Interface review of a minibinder against POP5

The binder covers a surface of ribonuclease P/MRP protein subunit POP5 where helices lie beside a group of beta strands. The helices present hydrophobic side chains interspersed with amides and basic groups, while the strands and an adjoining loop present tyrosine, asparagine, lysine and arginine. All structures here are computed models of the complex, and every binding outcome is a prediction drawn from them rather than a measurement.

Target sequence: MVRIKNRYIAVQIVPYTPTNTLRINDHTLSKCLLQNVEKYHGVYGLGLIENGFRVKYCNDRTKTAIIRCLHRGQKFISSVLPLITLIGDVRAKFRTLYIGATIIQCNKFIIKHQKQFLDKAMGQMASAKERQDLFKRVMEFDMDR

Starting binder sequence: MSSSSAKEIILEIALALLAIIIRILDKNDDDDEEWQDKIMKMFDEVINIILDVIESSSDDDDD

Co-folded model of the target and the binder:
Amino acid sequence: MVRIKNRYIAVQIVPYTPTNTLRINDHTLSKCLLQNVEKYHGVYGLGLIENGFRVKYCNDRTKTAIIRCLHRGQKFISSVLPLITLIGDVRAKFRTLYIGATIIQCNKFIIKHQKQFLDKAMGQMASAKERQDLFKRVMEFDMDR
Amino acid sequence: MSSSSAKEIILEIALALLAIIIRILDKNDDDDEEWQDKIMKMFDEVINIILDVIESSSDDDDD
């Protein structure tokens, strides 16, 4: 039994100026988080989080991401997230959506979040009712039939 | 088939793929992080395809 405990932090990225697509990827986000941990907690904090730290998911259209860290490193990540106002060259802030111990539960949260995002986006289309009805049929499709 | 009809077909296929991927993720009890990452990457790709279709349809609505 391994005693390593992970934490998965789902975040919303909120740009200062509204945009459809952020110019942010998992590399940009990783660099930003590590740099800010070093800025506020020094090389000590950076050393504690660098192992086990990874951006597991980043969608620049829905502006969501999942950050993995070791349980003992979570406080360093959580403490810098509210302080960040610049990610790469993009003015943005973070809003924490979910924190969990398993990737499965964090992924299930993100799936639900993205489905809600798609439902809203499809409702704004020219044939919104038709496409939204298709979306509901597909999302309710049950493979255990 | 017009460009609008092709976008509707692409949307139907992408939504069907999304449903399959979601079912695979829901049925998976294993915390295998590598497997989870691969499936979530596919999920994200399909999301982006759907959003591409949605955005091109919105551009057509300016009339």
């Amino acid at each position: 039994m391994v005693r390593i405990k992970n934490r998965y932090i789902a975040v919303q990225i909120v740009p200062y100026t509204p945009t459809n697509t952020l110019r942010i990827n998992d590399h940009t986000l990783s660099k930003c988080l590590l740099q800010n941990v070093e800025k506020y907690h020094g090389v000590y904090g950076l050393g504690l989080i660098e192992n086990g730290f990874r951006v597991k998911y980043c969608n620049d259209r829905t502006k969501t991401a999942i950050i993995r860290c070791l349980h003992r490193g979570q406080k360093f990540i959580s403490s810098v997230l509210p302080l960040i106002t610049l990610i790469g060259d993009v003015r943005a802030k973070f809003r924490t959506l979910y924190i969990g111990a398993t990737i499965i539960q964090c992924n299930k949260f993100i799936i639900k979040h993205q489905k809600q995002f798609l439902d809203k986006a499809m409702g704004q289309m020219a044939s919104a009712k038709e496409r939204q009805d298709l979306f509901k049929r597909v999302m309710e499709f049950d493979m255990d039939r | 088939m017009s460009s609008s009809s092709a976008k509707e077909i692409i949307l139907e296929i992408a939504l069907a793929l999304l449903a399959i991927i979601i079912r695979i993720l829901d049925k998976n009890d294993d915390d295998d992080e590598e497997w989870q990452d691969k499936i979530m990457k596919m999920f994200d790709e399909v999301i982006n395809i759907i959003l591409d279709v949605i955005e091109s349809s919105s551009d057509d609505d300016d009339d």

The binder has 63 residues, with two helices joined by a loop. Its first helix lies against the target's helices, and its second spans both helices and strands. Mutations always refer to the binder. Each variant is built on the best design so far, called the baseline, and compared with it.

The I50L+L51E+D61E variant's predicted affinity for the target decreases. Binder Leu51 lies against target Arg61, Phe117 and Leu118, whereas Glu51 forms a salt bridge to the arginine and leaves the hydrophobic pair. Binder position 50 still meets target Leu118, position 61 has no lasting contact either way, and the binder shifts on the target. The new charge pair may be poor compensation for lost nonpolar packing, though the mutations are not tested separately. The starting design remains the baseline.

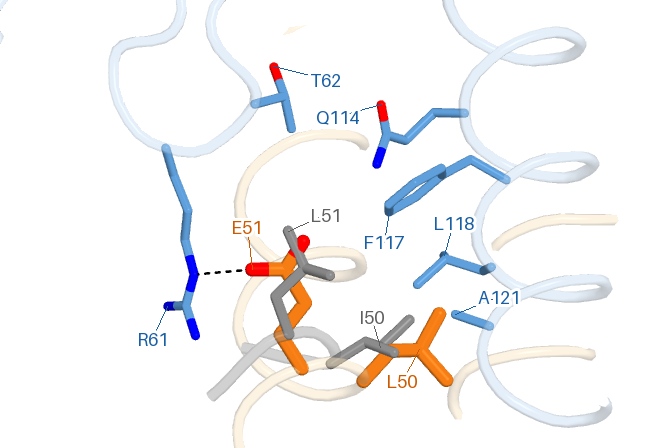
L51E and I50L near target Arg61, Phe117 and Leu118, with old side chains in gray, new ones in orange and target residues in blue. Each close-up shows one of several predicted models, with close polar atoms joined by dashes; the text follows the consensus of the predictions, so the two can differ.

The computed affinity of the D52E variant, set against the baseline, comes out about even. Binder Asp52 forms a salt bridge with target Arg61, which the longer glutamate only grazes, and binder Arg23 picks up a contact with target Arg145. Binder Glu55 also pairs with target Arg61, which may cushion the loss. The mutation is not kept.

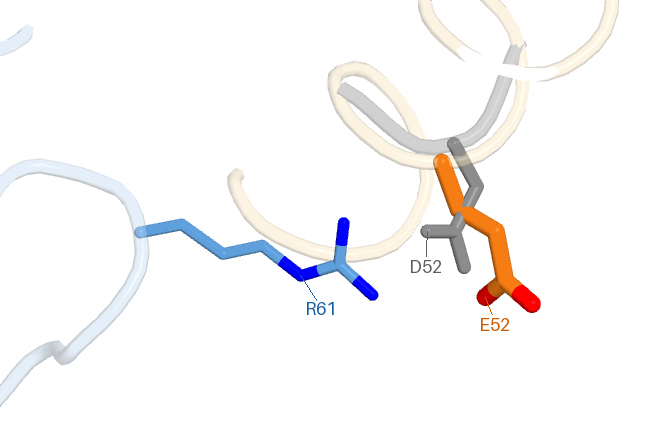
D52E beside target Arg61.

The S58I variant is predicted to be better able to bind the target. Binder Ser58, late in the second helix, has no consistent partner, and isoleucine only brushes target Gln124. So light a contact does not explain the gain, although isoleucine may suit the helix better than serine. S58I joins the baseline.

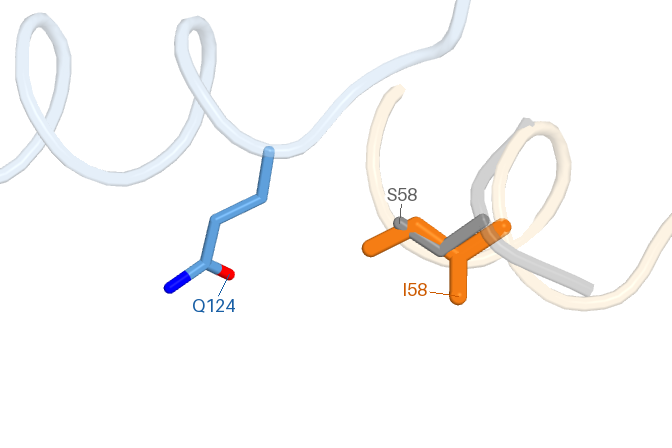
S58I beside target Gln124.

Engineered into the baseline, the D26M mutation preserves predicted binding. Binder Asp26 scarcely reaches target Lys108, while methionine rests against Lys108 and Ile111 and makes a backbone hydrogen bond with the lysine. Elsewhere, binder Leu15 loses target Met122. The added local contact brings no net benefit, and the baseline stands.

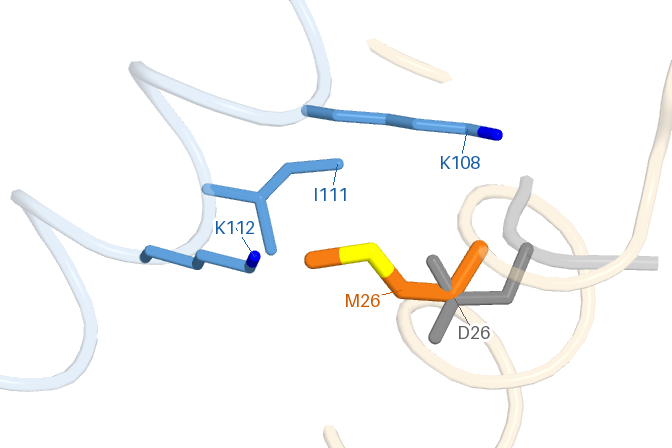
D26M with target Lys108, Ile111 and Lys112.

The L15F+I22R+S57P variant's modelled affinity falls. Binder Leu15 fits among target Met122, Leu134 and Phe135, but phenylalanine retains only Met122. Binder Ile22 lies against target Ile111, Lys115 and Met139, and arginine holds none of them. Proline at binder position 57 gives up faint contacts with target Met125 and Arg131, and the salt bridge from binder Glu8 to Arg131 also disappears. Extra bulk, charge on a largely nonpolar patch and proline in a helix could each contribute. The set is dropped.

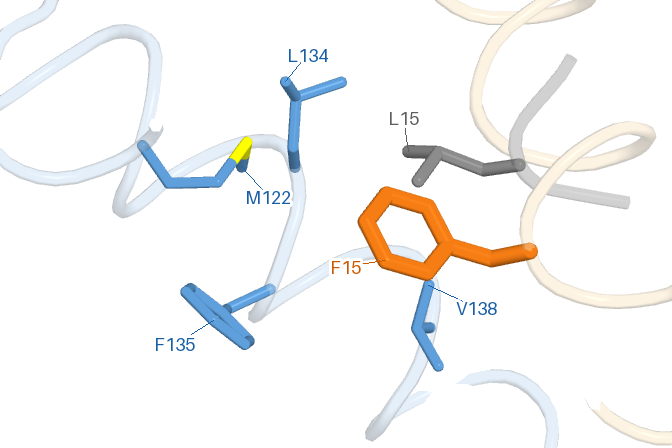
L15F among target Met122, Leu134, Phe135 and Val138.

Set against the baseline, the L15M+L18F+D37Y variant comes out behind in predicted affinity. Binder Met15 loses the leucine's hydrophobic partners, and binder position 18 trades target Met139 for Lys115 and Leu118. On the strands, binder Tyr37 merely skims target Lys56, where aspartate makes a salt bridge. Poorer packing of the first helix and the missing charge are both plausible causes, and none of these mutations is retained.

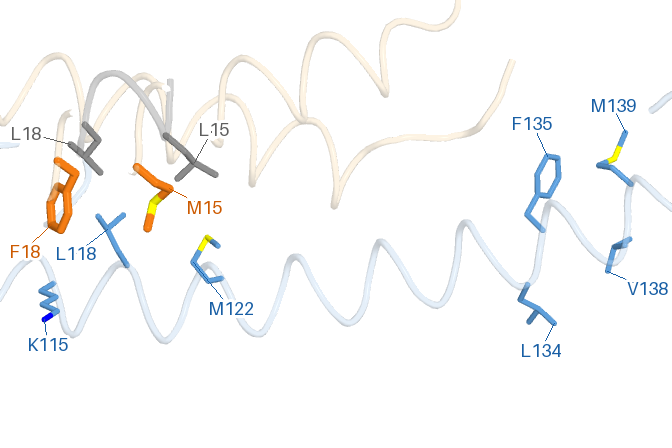
L15M and L18F with target Lys115, Leu118, Met122, Phe135 and Met139.

The E8Y mutation is expected to leave this binder about as able to bind the target as before. Binder Glu8 pairs with target Arg131, whereas tyrosine lies against that arginine and target Met125. Binder Glu12 takes over the salt bridge, which may be why the exchange costs nothing overall. The baseline keeps its glutamate.

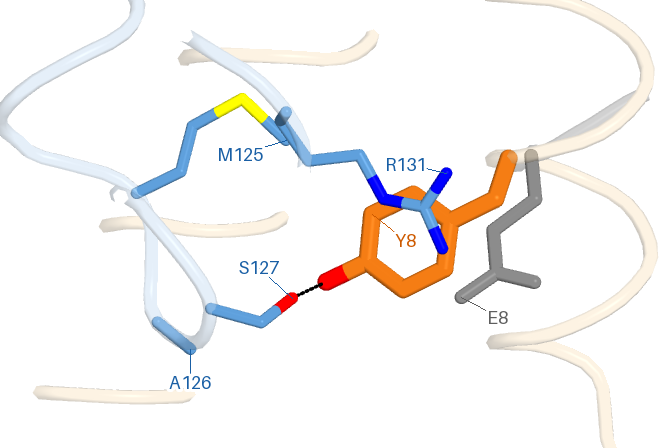
E8Y near target Met125, Ser127 and Arg131.

Introduced into the baseline, the I54L mutation loosens predicted binding. Both side chains touch target Ala121, Met122 and Met125, so the contacts do not account for the decline. Since this is a lone mutation, a reasonable inference is that the beta-branched shape of isoleucine fits this patch better. Binder Ile54 stays.

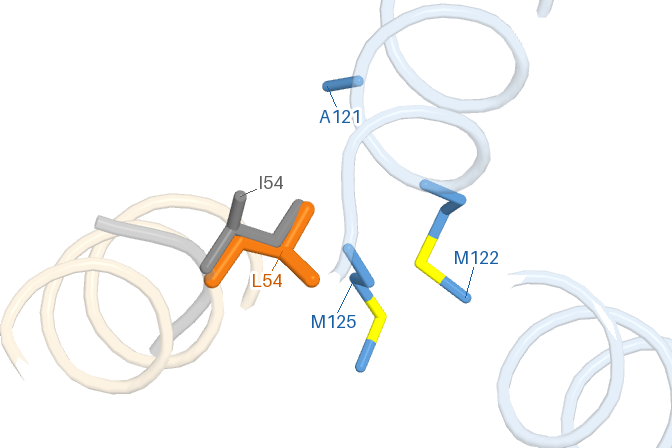
I54L against target Ala121, Met122 and Met125.

The D26M+D31L+F43Q variant's computed affinity decreases. Binder Phe43 sits against target Ile111 and Gln114, while glutamine hydrogen bonds to target Asn107 and Gln114 and leaves Ile111. In the binder's loop, Leu31 loses the aspartate's contact with target Ile104. Binder Met26 meets target Lys108 and Met143. Because D26M alone is neutral, suspicion falls on the lost ring or the altered loop, and the variant is set aside.

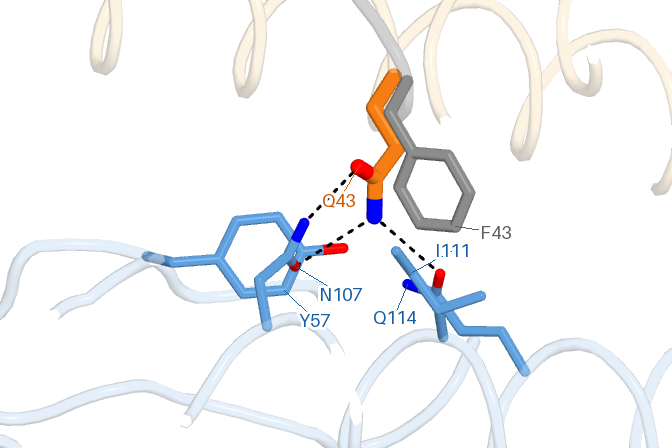
F43Q with target Tyr57, Asn107, Ile111 and Gln114.

The predicted affinity of the I47L variant comes out ahead of the baseline's. Binder Ile47 contacts target Leu118, and leucine keeps that contact while also reaching Gln114, a turn away on the same target helix. Moving the branch point outward seems to spread the same nonpolar volume over more of this surface. I47L is carried forward with S58I.

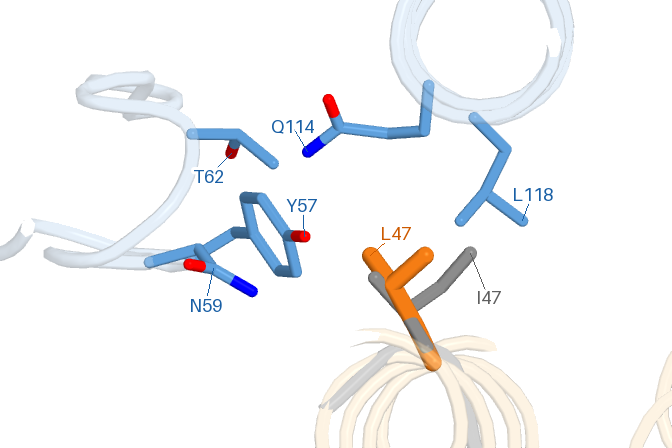
I47L near target Tyr57, Asn59, Gln114 and Leu118.

The E12A+D29E+M40Q variant is predicted to be less able to bind. Binder Met40 spans target Tyr57 on a strand and Asn107 and Ile111 on a helix. Glutamine keeps the tyrosine and hydrogen bonds to the asparagine, but loses the isoleucine. Binder Asn48 also loses its hydrogen bond to target Asn59. Binder positions 12 and 29 have only marginal contacts to begin with, so added polarity at position 40 is the likeliest cause, though it is not isolated. The baseline is unchanged.

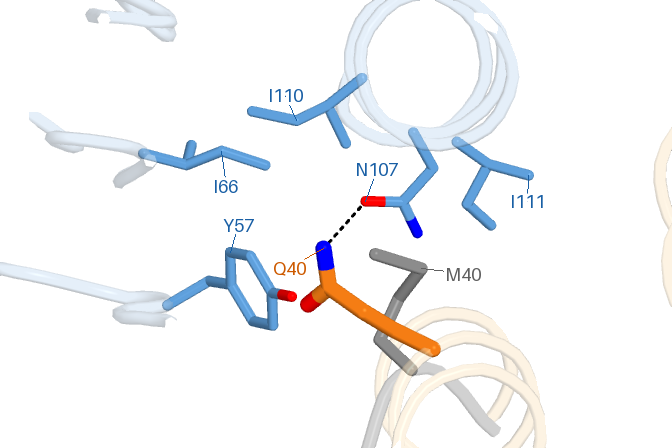
M40Q among target Tyr57, Asn107, Ile110 and Ile111.

Placed in the baseline, the I22W mutation weakens modelled binding. Binder Ile22 touches target Ile111 and Lys115, whereas tryptophan retains only Ile111 despite its size. The broad, rigid ring probably fits less well than a compact aliphatic group, and isoleucine is kept.

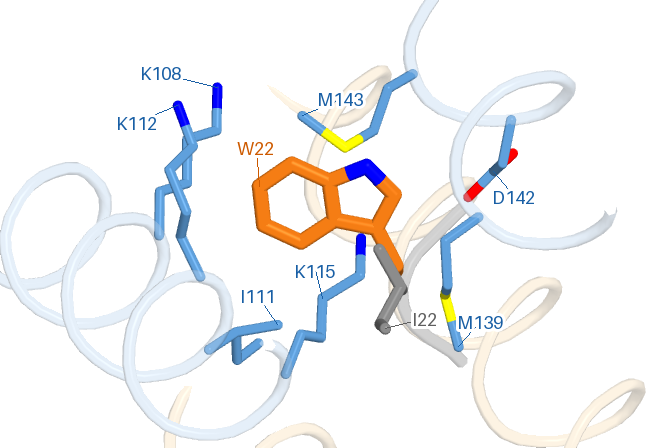
I22W with target Ile111, Lys115 and Met139.

The L25V variant's predicted affinity is maintained. Leucine and valine at binder position 25 both rest on target Ile111, suggesting that a smaller hydrophobic side chain is enough here. With no clear gain, the baseline retains leucine.

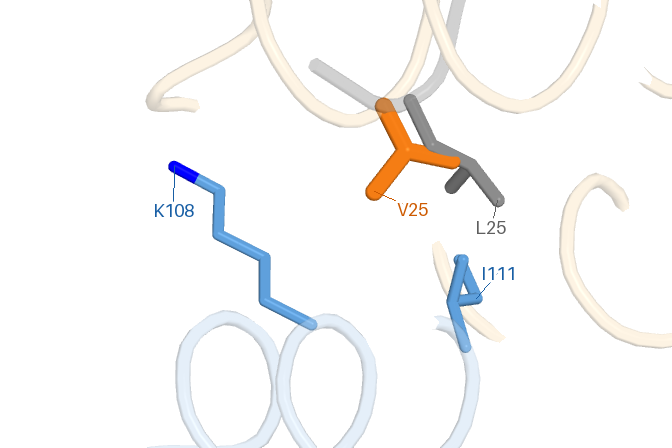
L25V beside target Lys108 and Ile111.

In computed affinity, the D26M+D32S+F43Y variant comes out roughly level with the baseline. Binder Tyr43 keeps a ring against target Ile111 and adds a hydrogen bond to Gln114. Binder Met26 lies along target Lys108, Ile111 and Lys112, while position 32 stays out of steady contact. Possibly offsetting the gains, binder Leu47 loses target Gln114 and binder Ile22 loses target Lys115. This combination is not adopted.

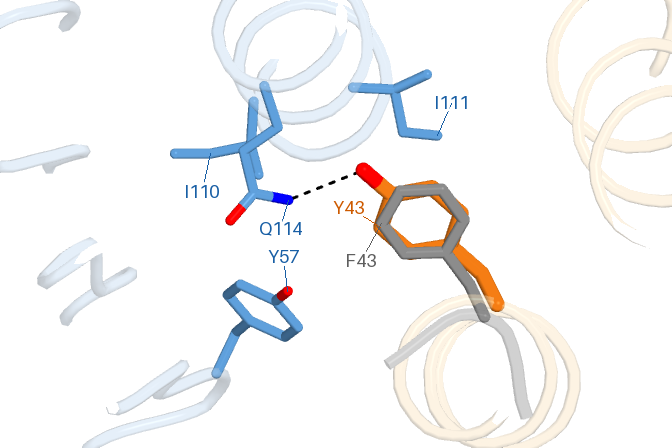
F43Y with target Tyr57, Ile110, Ile111 and Gln114.

The L15E mutation is expected to leave the binder less able to bind the target. In this baseline binder Leu15 contacts target Leu134, whereas glutamate only grazes target Met122. A carboxylate is probably a poor match for this hydrophobic stretch of helix, and leucine stays.

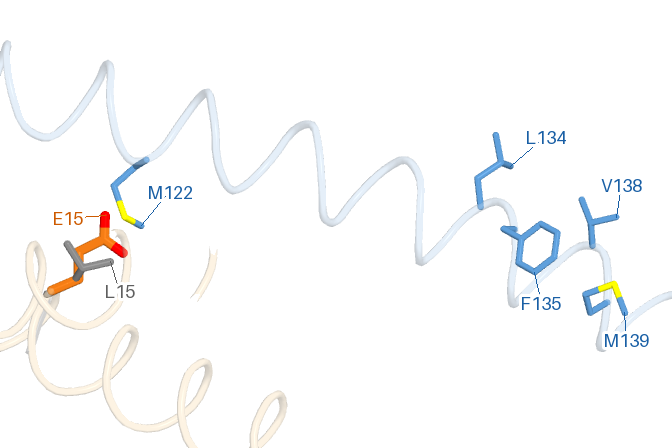
L15E near target Met122, Leu134, Phe135 and Val138.

Built into the baseline, the D29N+D37N+D44E mutations loosen predicted binding. Binder Asp44 hydrogen bonds to target Tyr57 and Asn59, but the longer glutamate simply leans on the asparagine. Neutral Asn37 in the binder gives up the salt bridge to target Lys56, and binder position 29 remains at the fringe of target Ile104. The strands appear to favor acids of the right reach, although the losses cannot be weighed separately. The set is discarded.

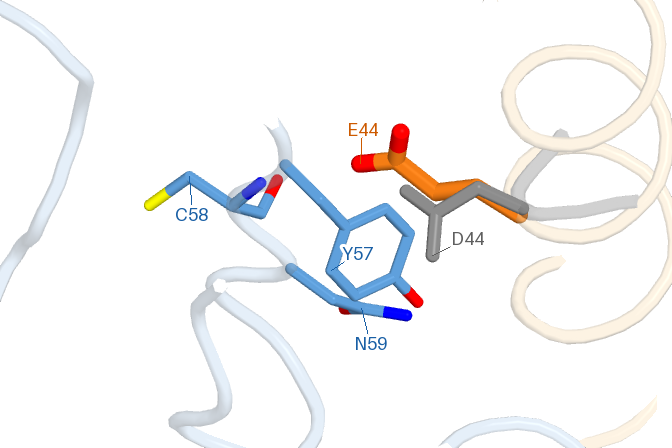
D44E beside target Tyr57, Cys58 and Asn59.

The N28A+K38R+F43Y variant's predicted affinity increases. Binder Tyr43 again preserves the phenylalanine's contact with target Ile111 and hydrogen bonds to Gln114. Binder position 28 exchanges a faint contact with target Ile104 for one with Arg145, and position 38 has no steady partner as lysine or arginine. Nearby, binder Asp26 gains a salt bridge to target Lys108, binder Ile22 trades target Lys115 for Met139, and binder Leu25 moves from target Ile111 to Ile104. F43Y also appears in the earlier neutral combination, so the gain cannot be assigned to it alone. All three mutations enter the baseline.

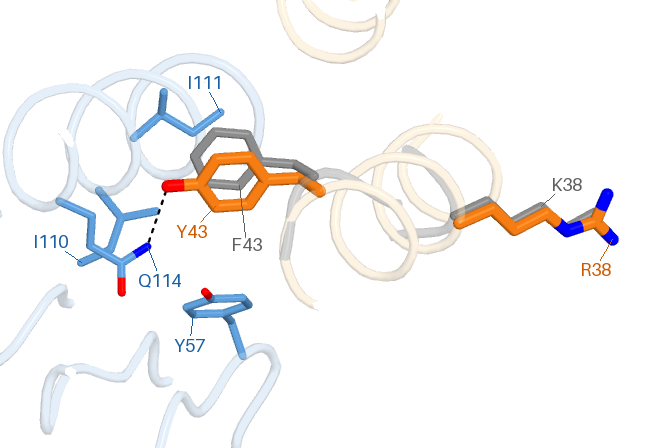
F43Y and K38R, shown with target Tyr57, Ile110, Ile111 and Gln114.

The modelled affinity of the L25V+D44M+S57A variant comes out behind the new baseline's. Binder Met44 touches target Asn59 and Gln114 but lacks the aspartate's hydrogen bonds to target Tyr57 and Asn59. Binder Val25 contacts target Ile111 in place of Ile104, and binder Ala57 loses a glancing contact with target Met125. Binder Leu15 and Ile22 also shed some packing. L25V alone is neutral on an earlier baseline, which points tentatively to the lost hydrogen bonds. Nothing is carried forward.

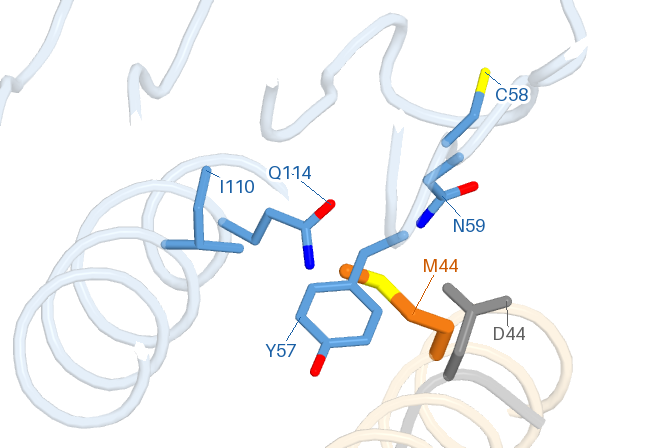
D44M with target Tyr57, Asn59 and Gln114.

The E8L+E33L+M40D variant is predicted to be far less able to bind the target. In the baseline, binder Glu8 engages target Ser127 and Arg131, and binder Glu33 hydrogen bonds to target Tyr8 while pairing with target Lys56 and Arg68. Binder Met40 lies among target Tyr57, Asn107 and Ile111. The variant cannot be placed reliably on the target, so its contacts are unknown. Removing acids from basic sites while putting a charge into a packed one plausibly undermines the interface, but no single mutation can be blamed. The baseline holds.

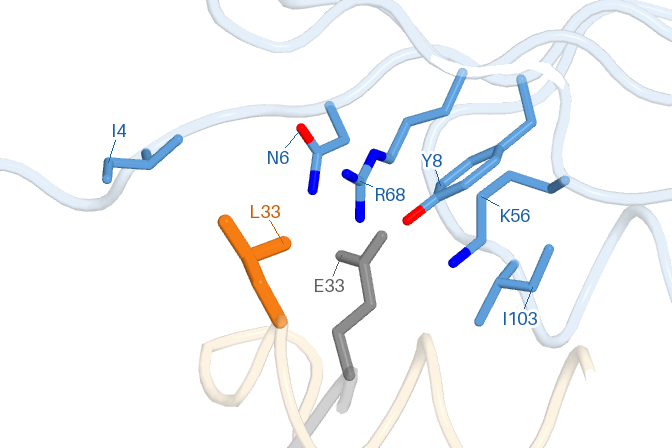
E33L near target Tyr8, Lys56, Arg68 and Ile103.

The best design overall is N28A+K38R+F43Y+I47L+S58I. Its predicted binding is far better than that of the starting design, and its interface is modelled with confidence.

Final binder sequence: MSSSSAKEIILEIALALLAIIIRILDKADDDDEEWQDRIMKMYDEVLNIILDVIESSIDDDDD

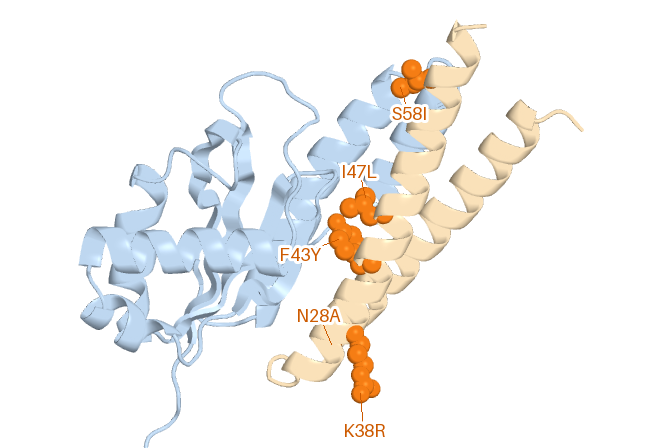
The whole final complex, with the target in pale blue, the binder in pale orange and side chains that differ from the start as orange spheres.

Against the target's helices, the predictions favor a hydrophobic face with closely matched shapes. On the binder's first helix, that means Leu15 facing target Met122 and Phe135, and Ile22 facing target Ile111 and Met139. On the second, it means Met40 between strand and helix, an aromatic ring at position 43 against target Ile111, and Leu51 against target Phe117. Branching matters locally, with leucine preferred at binder position 47 and isoleucine at 54. Isoleucine is also favored at binder position 58, for reasons the contacts leave open, and Tyr43 is favored in company with Ala28 and Arg38.

Along the strands and adjoining loop, the predictions favor keeping the binder's acids: Glu33 for target Tyr8, Lys56 and Arg68, Asp37 for target Lys56, and the short Asp44 for target Tyr57 and Asn59. The best design also offers Asp52 and Glu55 to target Arg61. Binder positions 8, 25, 26 and 52 each tolerate the single substitution tried. The clearest things to avoid in the binder are glutamate at 15, tryptophan at 22 and leucine at 54. On the weaker evidence of combined mutations, the predictions also disfavor polar replacements at 22, 40 and 51, loss of the ring at 43, and replacement of the acids that face the strands.